The target is ribose 5-phosphate isomerase B, an enzyme that interconverts ribose 5-phosphate and ribulose 5-phosphate. The site consists of strand residues and the helices and loops around them.

Target sequence: MKLVISADHAGFPLKEDVRAYLTKAGHEIVDLGAFNGNNPDDYPDFAELVGNAINEGVAKRGILICGSGVGVCVAANKIPGIRAGMCHDTYSAHQGVEHDDMNVVVLGARIIGAALAYEVVDAFIGAKFQATEERFKRRFNKVMAIEAKYRCGDGSTSKA

Starting minibinder, 82 residues: MKVLNIKLEYDEEKDIAELELLIEKSNGRKIRISISRKGAEAAEQMREIAENKDEDGILRLLKKLGKDSEFYEAVLKLLKSN

Here is the predicted structure of the unmutated complex.
């Protein structure tokens, strides 16, 4: 699968492990940084890089890593078209794709070790949205409608 | 754009070639592209990229390598944007 990956300085070591694991497994990776664990940086910047890359068609799914994962997940969900979930278990990782069309998995480097991270990202990558299930498609459309309703770009969303 | 580093590794036992490119965009942002392909033919195509020091030549070969994939077209667009 083709993927984008990014992390702040806190997530950098785990990002390197996950990137290498996925590349050896035959996935194609666009790594948007960080490229060291020592430079001061801010996690929202990397969430935006991944979100923009997905919205521009570089990849359909992304992986974001920071210290806890919480802040970068919040930031990613502010970007239109991004459905980010923080997952430290395999069930959340594949269920989030299958039921909710999650397109960004978020990991906390202070929460999860590399061995479990590999299983989580494999579950995320291996899952497909169950678009033939009407209830999942209906709920997905309702989530997108919430996004459209409250995302007031140039102030034009009042038509709804 | 500026190619900062190129790495190619071929694992003969697994018959897998891995190409890694570290690229700096005109805005100073870096992107690392990691590609894995099976087979000696793919390894030769990647070797041609790794031996080329001309950035335009590298972009042409990257496009050729990903001709059946929207991924490479989108990556090339990302590399050309500011």
């Amino acid at each position: 699968m083709k993927l984008v990956i990014s992390a702040d300085h806190a997530g950098f070591p785990l990002k390197e492990d996950v990137r290498a694991y996925l590349t050896k497994a035959g996935h194609e990776i666009v790594d948007l940084g960080a490229f060291n664990g020592n430079n001061p940086d801010d996690y929202p910047d990397f969430a935006e890089l991944v979100g923009n890359a997905i919205n521009e068609g570089v990849a359909k799914r992304g992986i974001l890593i920071c210290g806890s994962g919480v802040g970068v997940c919040v930031a990613a969900n502010k970007i239109p078209g991004i459905r980010a979930g923080m997952c430290h278990d395999t069930y959340s990782a594949h269920q989030g794709v299958e039921h909710d069309d999650m397109n960004v998995v978020v990991l906390g480097a202070r929460i999860i070790g590399a061995a479990l991270a590999y299983e989580v990202v494999d579950a995320f990558i291996g899952a497909k949205f169950q678009a033939t299930e009407e209830r999942f498609k209906r709920r997905f459309n309702k989530v997108m409608a919430i996004e459209a309703k409250y995302r007031c770009g140039d102030g034009s969303t009042s038509k709804a | 754009m500026k190619v900062l580093n190129i790495k190619l590794e071929y694992d003969e036992e697994k018959d897998i070639a891995e190409l890694e490119l570290l690229i700096e965009k005109s805005n100073g942002r870096k992107i690392r592209i990691s590609i894995s392909r099976k087979g000696a033919e793919a390894a030769e195509q990647m070797r041609e990229i790794a031996e080329n020091k001309d950035e335009d030549g590298i972009l042409r070969l990257l496009k050729k390598l990903g001709k059946d994939s929207e991924f490479y077209e989108a990556v090339l667009k990302l590399l050309k944007s500011n």

The binder's third strand pairs with the target strand running from E28 to D31, while its second strand and third helix add side-chain contacts. Each variant is made from the baseline, the best design so far, and compared with it. All structures and effects come from computational prediction, and none has been confirmed by experiment.

## Variant 1

Binder R37, on the third strand, forms a salt bridge with target E28, while loop residue N82 has no stable target contact. What does R37->Q + N82->S do?

Result: The pair is predicted to be neutral, and the baseline stays. Neither new residue holds a target contact. Binder S34 and S36 lose contacts as I33 gains one with target V30. The salt bridge appears dispensable.

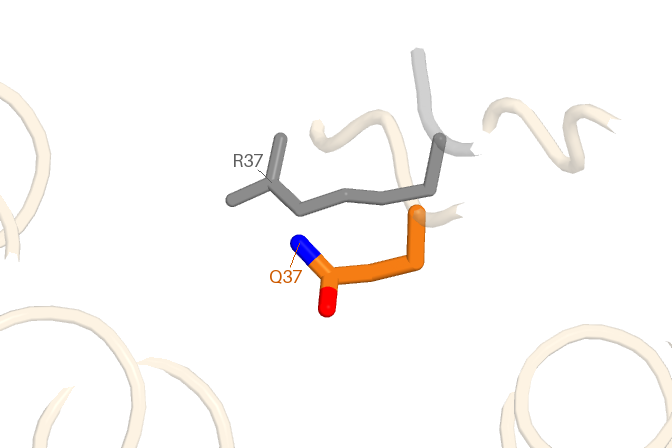
R37->Q, with the old side chain gray and the new one orange; target residues, blue in close-ups, are too distant to appear. Each close-up shows one of several predicted models, with close polar atoms joined by dashes; some don't hold up in repeat predictions, and the text doesn't count them.

## Variant 2

On the binder's third helix, Y72 has no steady target partner and A74 rests against target V58. How does Y72->N + A74->I fare?

Result: Predicted affinity falls. Binder I74 still meets target V58, and L78 adds target V30, so the contacts do not explain the decline.

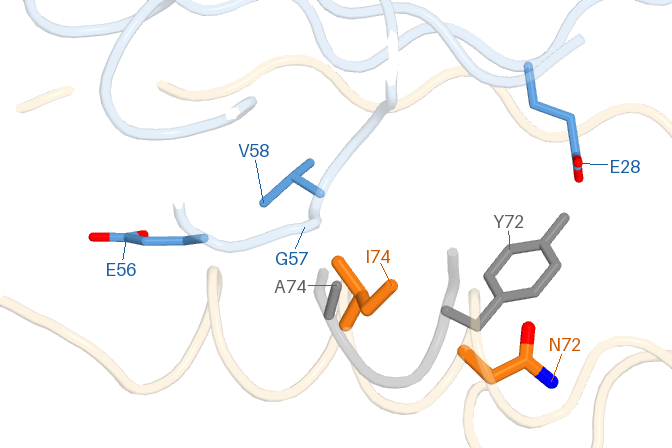
Y72->N + A74->I with target E28, E56, G57 and V58.

## Variant 3

Binder F71, on the third helix, lies against target K2, E28 and V30, and binder R37 pairs with that same E28. What follows from R37->K + F71->A?

Result: The predicted effect is negative. K37 has no lasting contact, and A71 makes only a backbone hydrogen bond to target E28. Since losing the salt bridge was tolerated earlier, the missing ring is the likelier cause, though it is not tested alone.

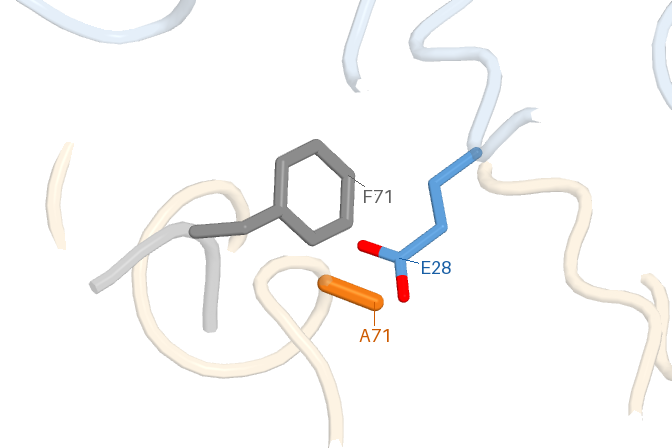
F71->A beside target E28.

## Variant 4

Binder F71->Y adds a hydroxyl to the ring that covers target K2, E28 and V30. Does it matter?

Result: Predicted affinity is about unchanged, and F71 stays. Tyrosine keeps the packing and hydrogen-bonds to the backbone of target I29, and binder I33 reaches target V30. Losing the packing against target T23 and the salt bridge to target E28 may offset these gains.

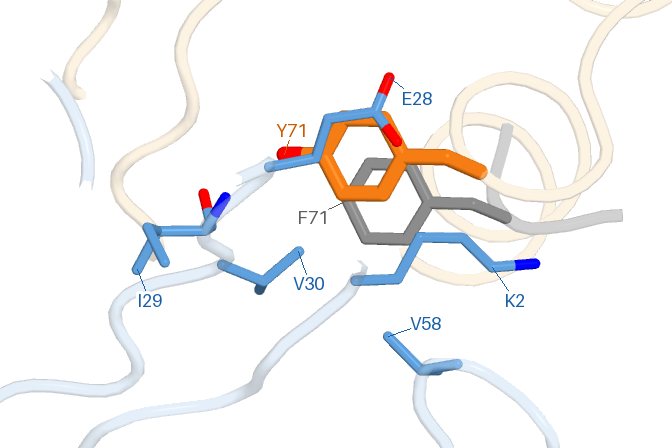
F71->Y among target K2, E28, I29, V30 and V58.

## Variant 5

With binder F71 on target K2, E28 and V30, and binder A74 on target V58, what does F71->I + A74->I do?

Result: Predicted affinity falls sharply. The pose shifts, I71 has no stable contact, and I74 moves onto target K2 and V30. A branched side chain probably cannot replace the broad ring, although A74->I may share the blame.

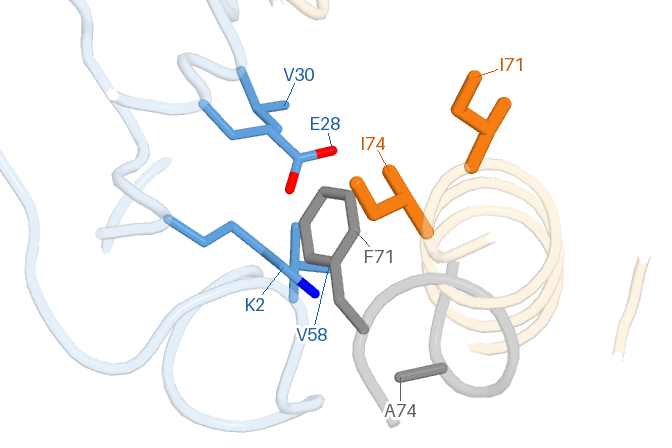
F71->I + A74->I with target K2, E28, V30 and V58.

## Variant 6

Binder I35, on the third strand, only grazes target E28. What is the effect of I35->N?

Result: Predicted affinity rises, and this becomes the baseline. N35 settles against target E28. Binder S34 gains a hydrogen bond to target T23, K77 gains one to the backbone of target E56, and F71 reaches target I29, although S36 stops packing against target T23. A polar amide plausibly suits the charged glutamate better than a hydrocarbon does.

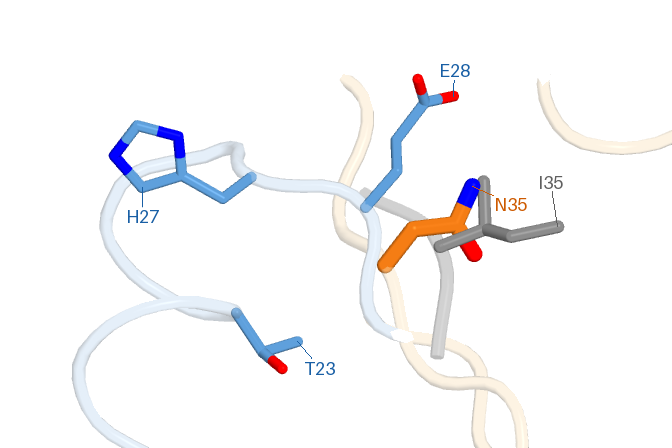
I35->N with target T23, H27 and E28.

## Variant 7

Binder I33, on the third strand, brushes target I29 and V30, while L78, on the third helix, touches target V58. How does I33->L + L78->F compare?

Result: It is inferior by the score. L33 remains marginal, and F78 spreads over target L32, A53 and V58. Contacts with target R19 and T23 appear, but binder K77 loses its hydrogen bond. The larger ring may disturb how the helix sits.

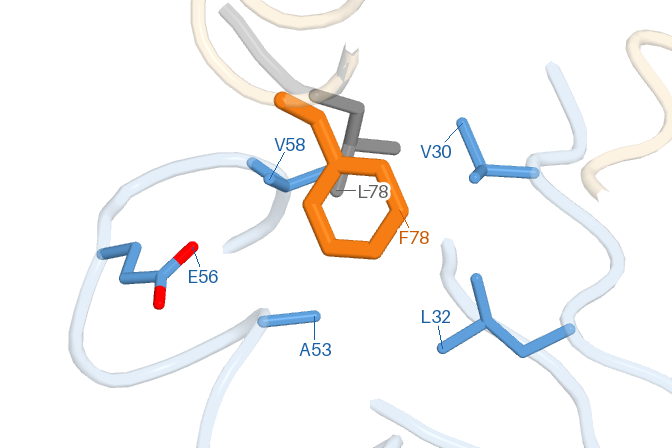
L78->F with target V30, L32, A53, E56 and V58.

## Variant 8

In this baseline, binder R37 has no steady target contact. What happens with R37->N?

Result: The substitution is predicted to be deleterious. N37 also lacks a partner. Binder E18 gains a salt bridge with target K24 while K77 loses its bond to target E56, a trade that offers no clear explanation.

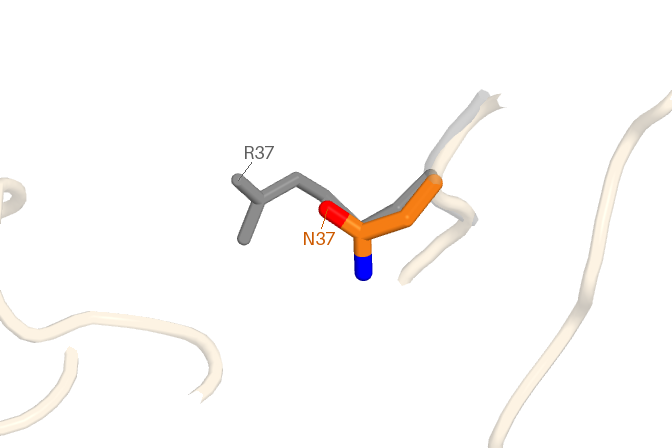
R37->N, with no target residue near enough to draw.

## Variant 9

Binder S36, on the third strand, hydrogen-bonds to the backbone of target T23, and loop residue N52 has no stable target contact. What does S36->L + N52->E bring?

Result: The predicted effect is positive, and both substitutions enter the baseline. L36 lies against target K24, which also gains a salt bridge with binder E18, while binder K77 loses its hydrogen bond. Leucine may suit the hydrocarbon stretch of the target lysine, but a contribution from E52 cannot be excluded.

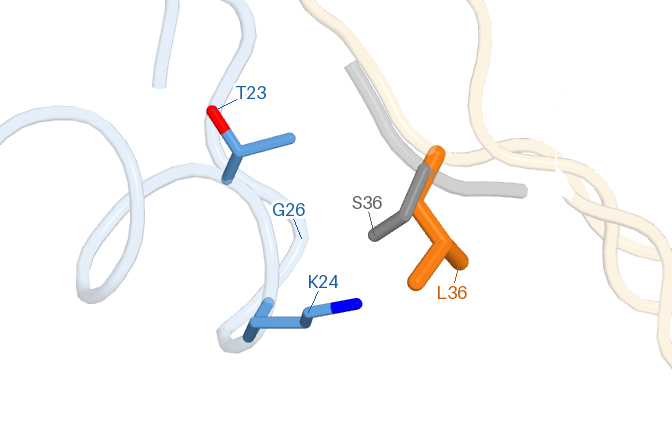
S36->L with target T23, K24 and G26.

## Variant 10

Binder E18, on the second strand, touches target T23 and pairs with target K24, while binder A74 meets target V58. How does E18->L + A74->L fare?

Result: Predicted affinity is lower. L18 keeps the T23 contact but cannot form the salt bridge. L74 and binder E70 both reach target K2, while binder I31 leaves target L32. The lost charge pair or extra bulk at position 74 could be responsible.

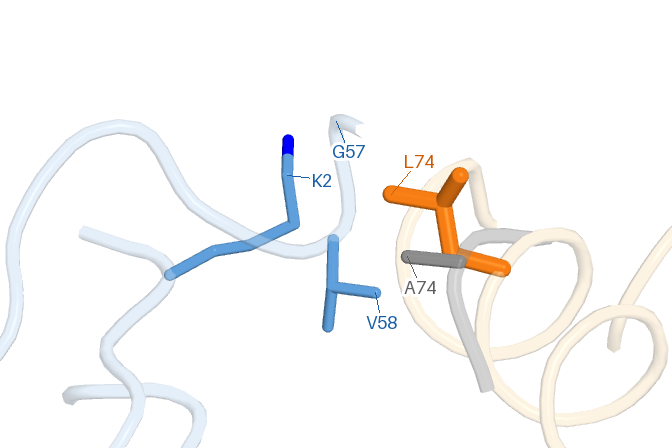
A74->L with target K2, G57 and V58.

## Variant 11

On the binder's third strand, R29 leans on target L49 and L36 on target K24. What comes of R29->V + L36->F?

Result: The pair is predicted to be strongly deleterious. V29 scarcely reaches L49, and F36 trades K24 for target T23, A25 and G26. Binder S34 switches its hydrogen bond from target T23 to R19, and new ones form elsewhere. Valine may be too short, or phenylalanine too large, to preserve the earlier fit.

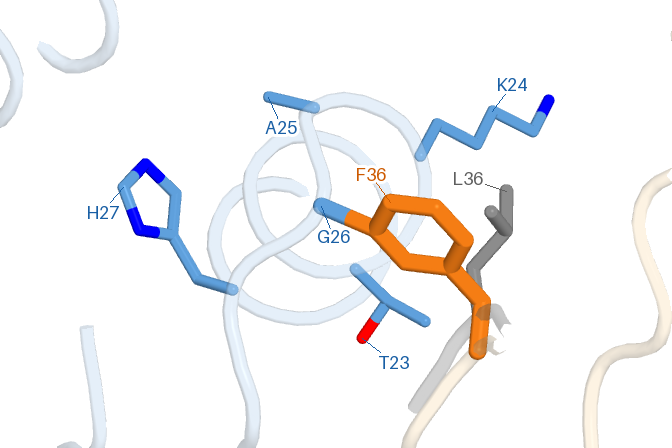
L36->F with target T23, K24, A25, G26 and H27.

## Variant 12

Binder I31 contacts target L32. Its strand neighbor R32 forms salt bridges with target E16 and D31, pairs with the D31 backbone, and lies against target R19 and F35. What does I31->G + R32->Q do?

Result: Predicted affinity is far lower. The binder cannot be placed reliably, so no new contacts can be read. Glycine's flexibility may undermine the strand pairing, and glutamine removes a charge, but the two effects are not separated.

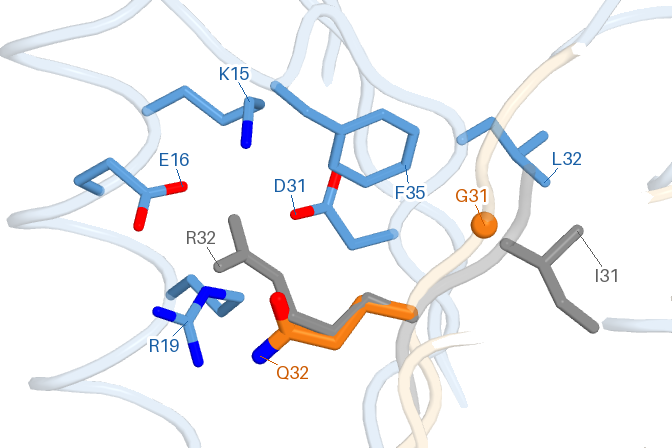
I31->G + R32->Q laid onto the baseline pose, with target K15, E16, R19, D31, L32 and F35.

## Variant 13

Binder I31 rests on target L32, and binder I33 skims target I29 and V30. How does I31->N + I33->F compare?

Result: It is inferior by the score. N31 makes only glancing contacts. F33 engages target V30 as binder F71 loses it, and binder R37 regains its salt bridge. Position 31 may need a hydrophobic side chain, or the two rings may compete for V30.

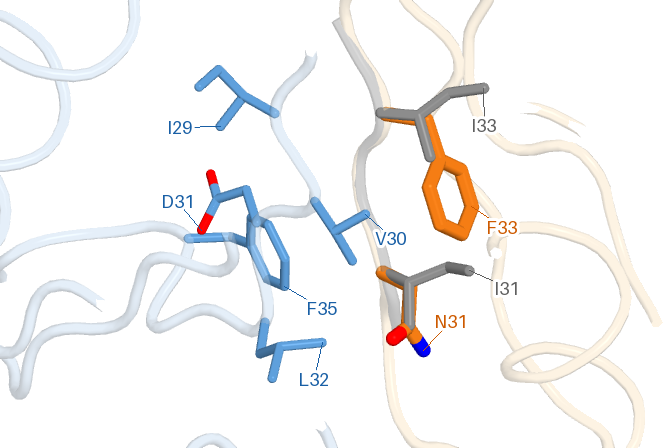
I31->N + I33->F with target I29, V30, D31, L32 and F35.

## Variant 14

Neither binder R37 nor K80, on the third helix, holds a target contact. What is the effect of R37->N + K80->A?

Result: Predicted affinity is higher, and both substitutions join the baseline. Neither new residue engages the target, but binder L36 now also touches target T23 and G26. R37->N alone was unfavorable earlier, so the gain may reflect K80->A, the combination or the changed background.

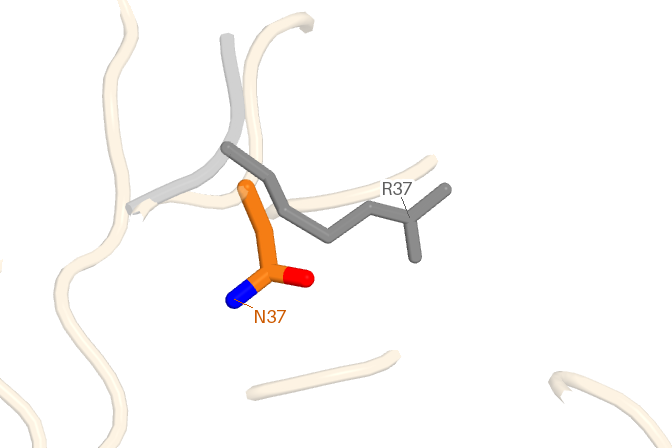
R37->N, with no target residue within drawing range.

## Variant 15

Binder F71 now covers target K2, E28, I29 and V30. What does F71->Y do in this setting?

Result: Predicted affinity falls. Y71 keeps those contacts and again bonds to the I29 backbone, while binder S34 shifts its packing from target T23 to R19. The hydroxyl helps in neither background, perhaps because its hydrogen bond at best repays the cost of leaving water.

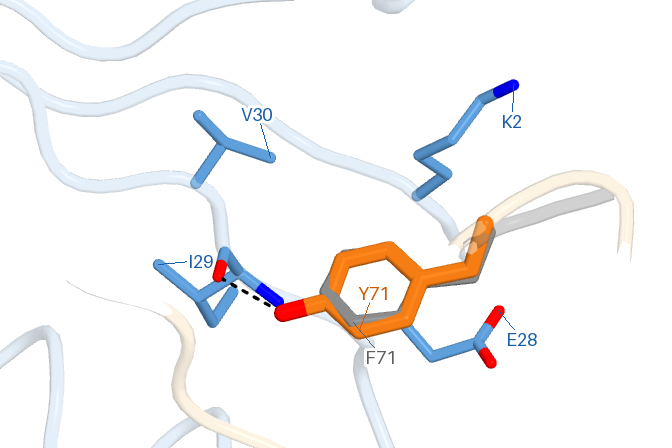
F71->Y with target K2, E28, I29 and V30.

## Variant 16

Binder L22 and K30, on the second and third strands, both touch target F35. What follows from L22->Y + K30->W?

Result: The predicted effect is strongly negative. Both new rings meet F35, but binder I31 loses target L32. Two bulky aromatics may crowd this patch and displace the adjoining strand.

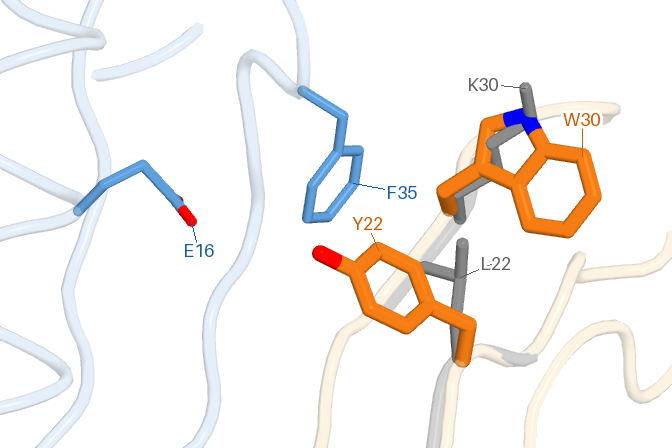
L22->Y + K30->W with target E16 and F35.

## Variant 17

Binder K30 touches target F35. Binder R32 bridges to target E16 and D31 but also sits near the positive charges of target K15 and R19. How does K30->Q + R32->M fare?

Result: The pair is predicted to be neutral and is not adopted. Q30 still touches F35, and M32 keeps the backbone bond to target D31 and the packing against target R19 and F35. Relief from charge repulsion may balance the lost salt bridges. Binder I31 also loses target L32, so that contact alone seems not to be decisive.

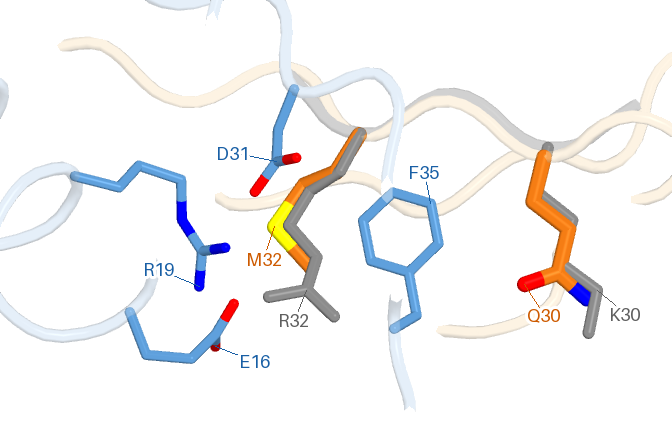
K30->Q + R32->M with target E16, R19, D31 and F35.

## The final design

The best design is variant 14, which carries I35->N + S36->L + R37->N + N52->E + K80->A. Its predicted affinity is far higher than that of the starting design, and its interface is modelled with confidence.

Final sequence: MKVLNIKLEYDEEKDIAELELLIEKSNGRKIRISNLNKGAEAAEQMREIAEEKDEDGILRLLKKLGKDSEFYEAVLKLLASN

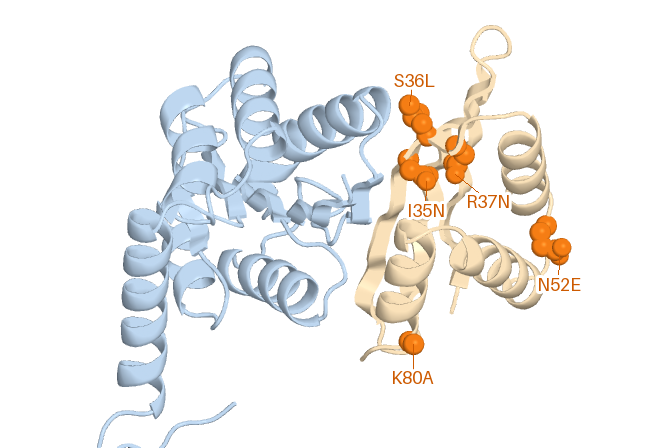
The final complex, with the target pale blue, the binder pale orange and the substituted side chains as orange spheres.

## What this target wants

The predictions favor a binder strand whose positions 32 and 34 pair with the backbone of target D31 and I29. Along it, they favor a polar asparagine at 35 beside target E28 and, less certainly, leucine at 36 against target T23, K24 and G26. Binder position 32 accepts a long side chain with or without charge, and 37 needs no salt bridge. The best design also retains binder E18 and E20 opposite target K24 and R19, and binder R29 against target L49.

On the binder's helix, the predictions favor phenylalanine at 71 over the target strand, with a small alanine at 74 and leucine at 78 against target V58. Tyrosine at 71 offers no predicted advantage.

Paired substitutions suggest avoiding, in the binder, loss of the ring at 71, glycine or asparagine at 31, added bulk at 74, and new aromatics at 22, 30, 33, 36 or 78. At this site, extra contacts often fail to raise predicted affinity.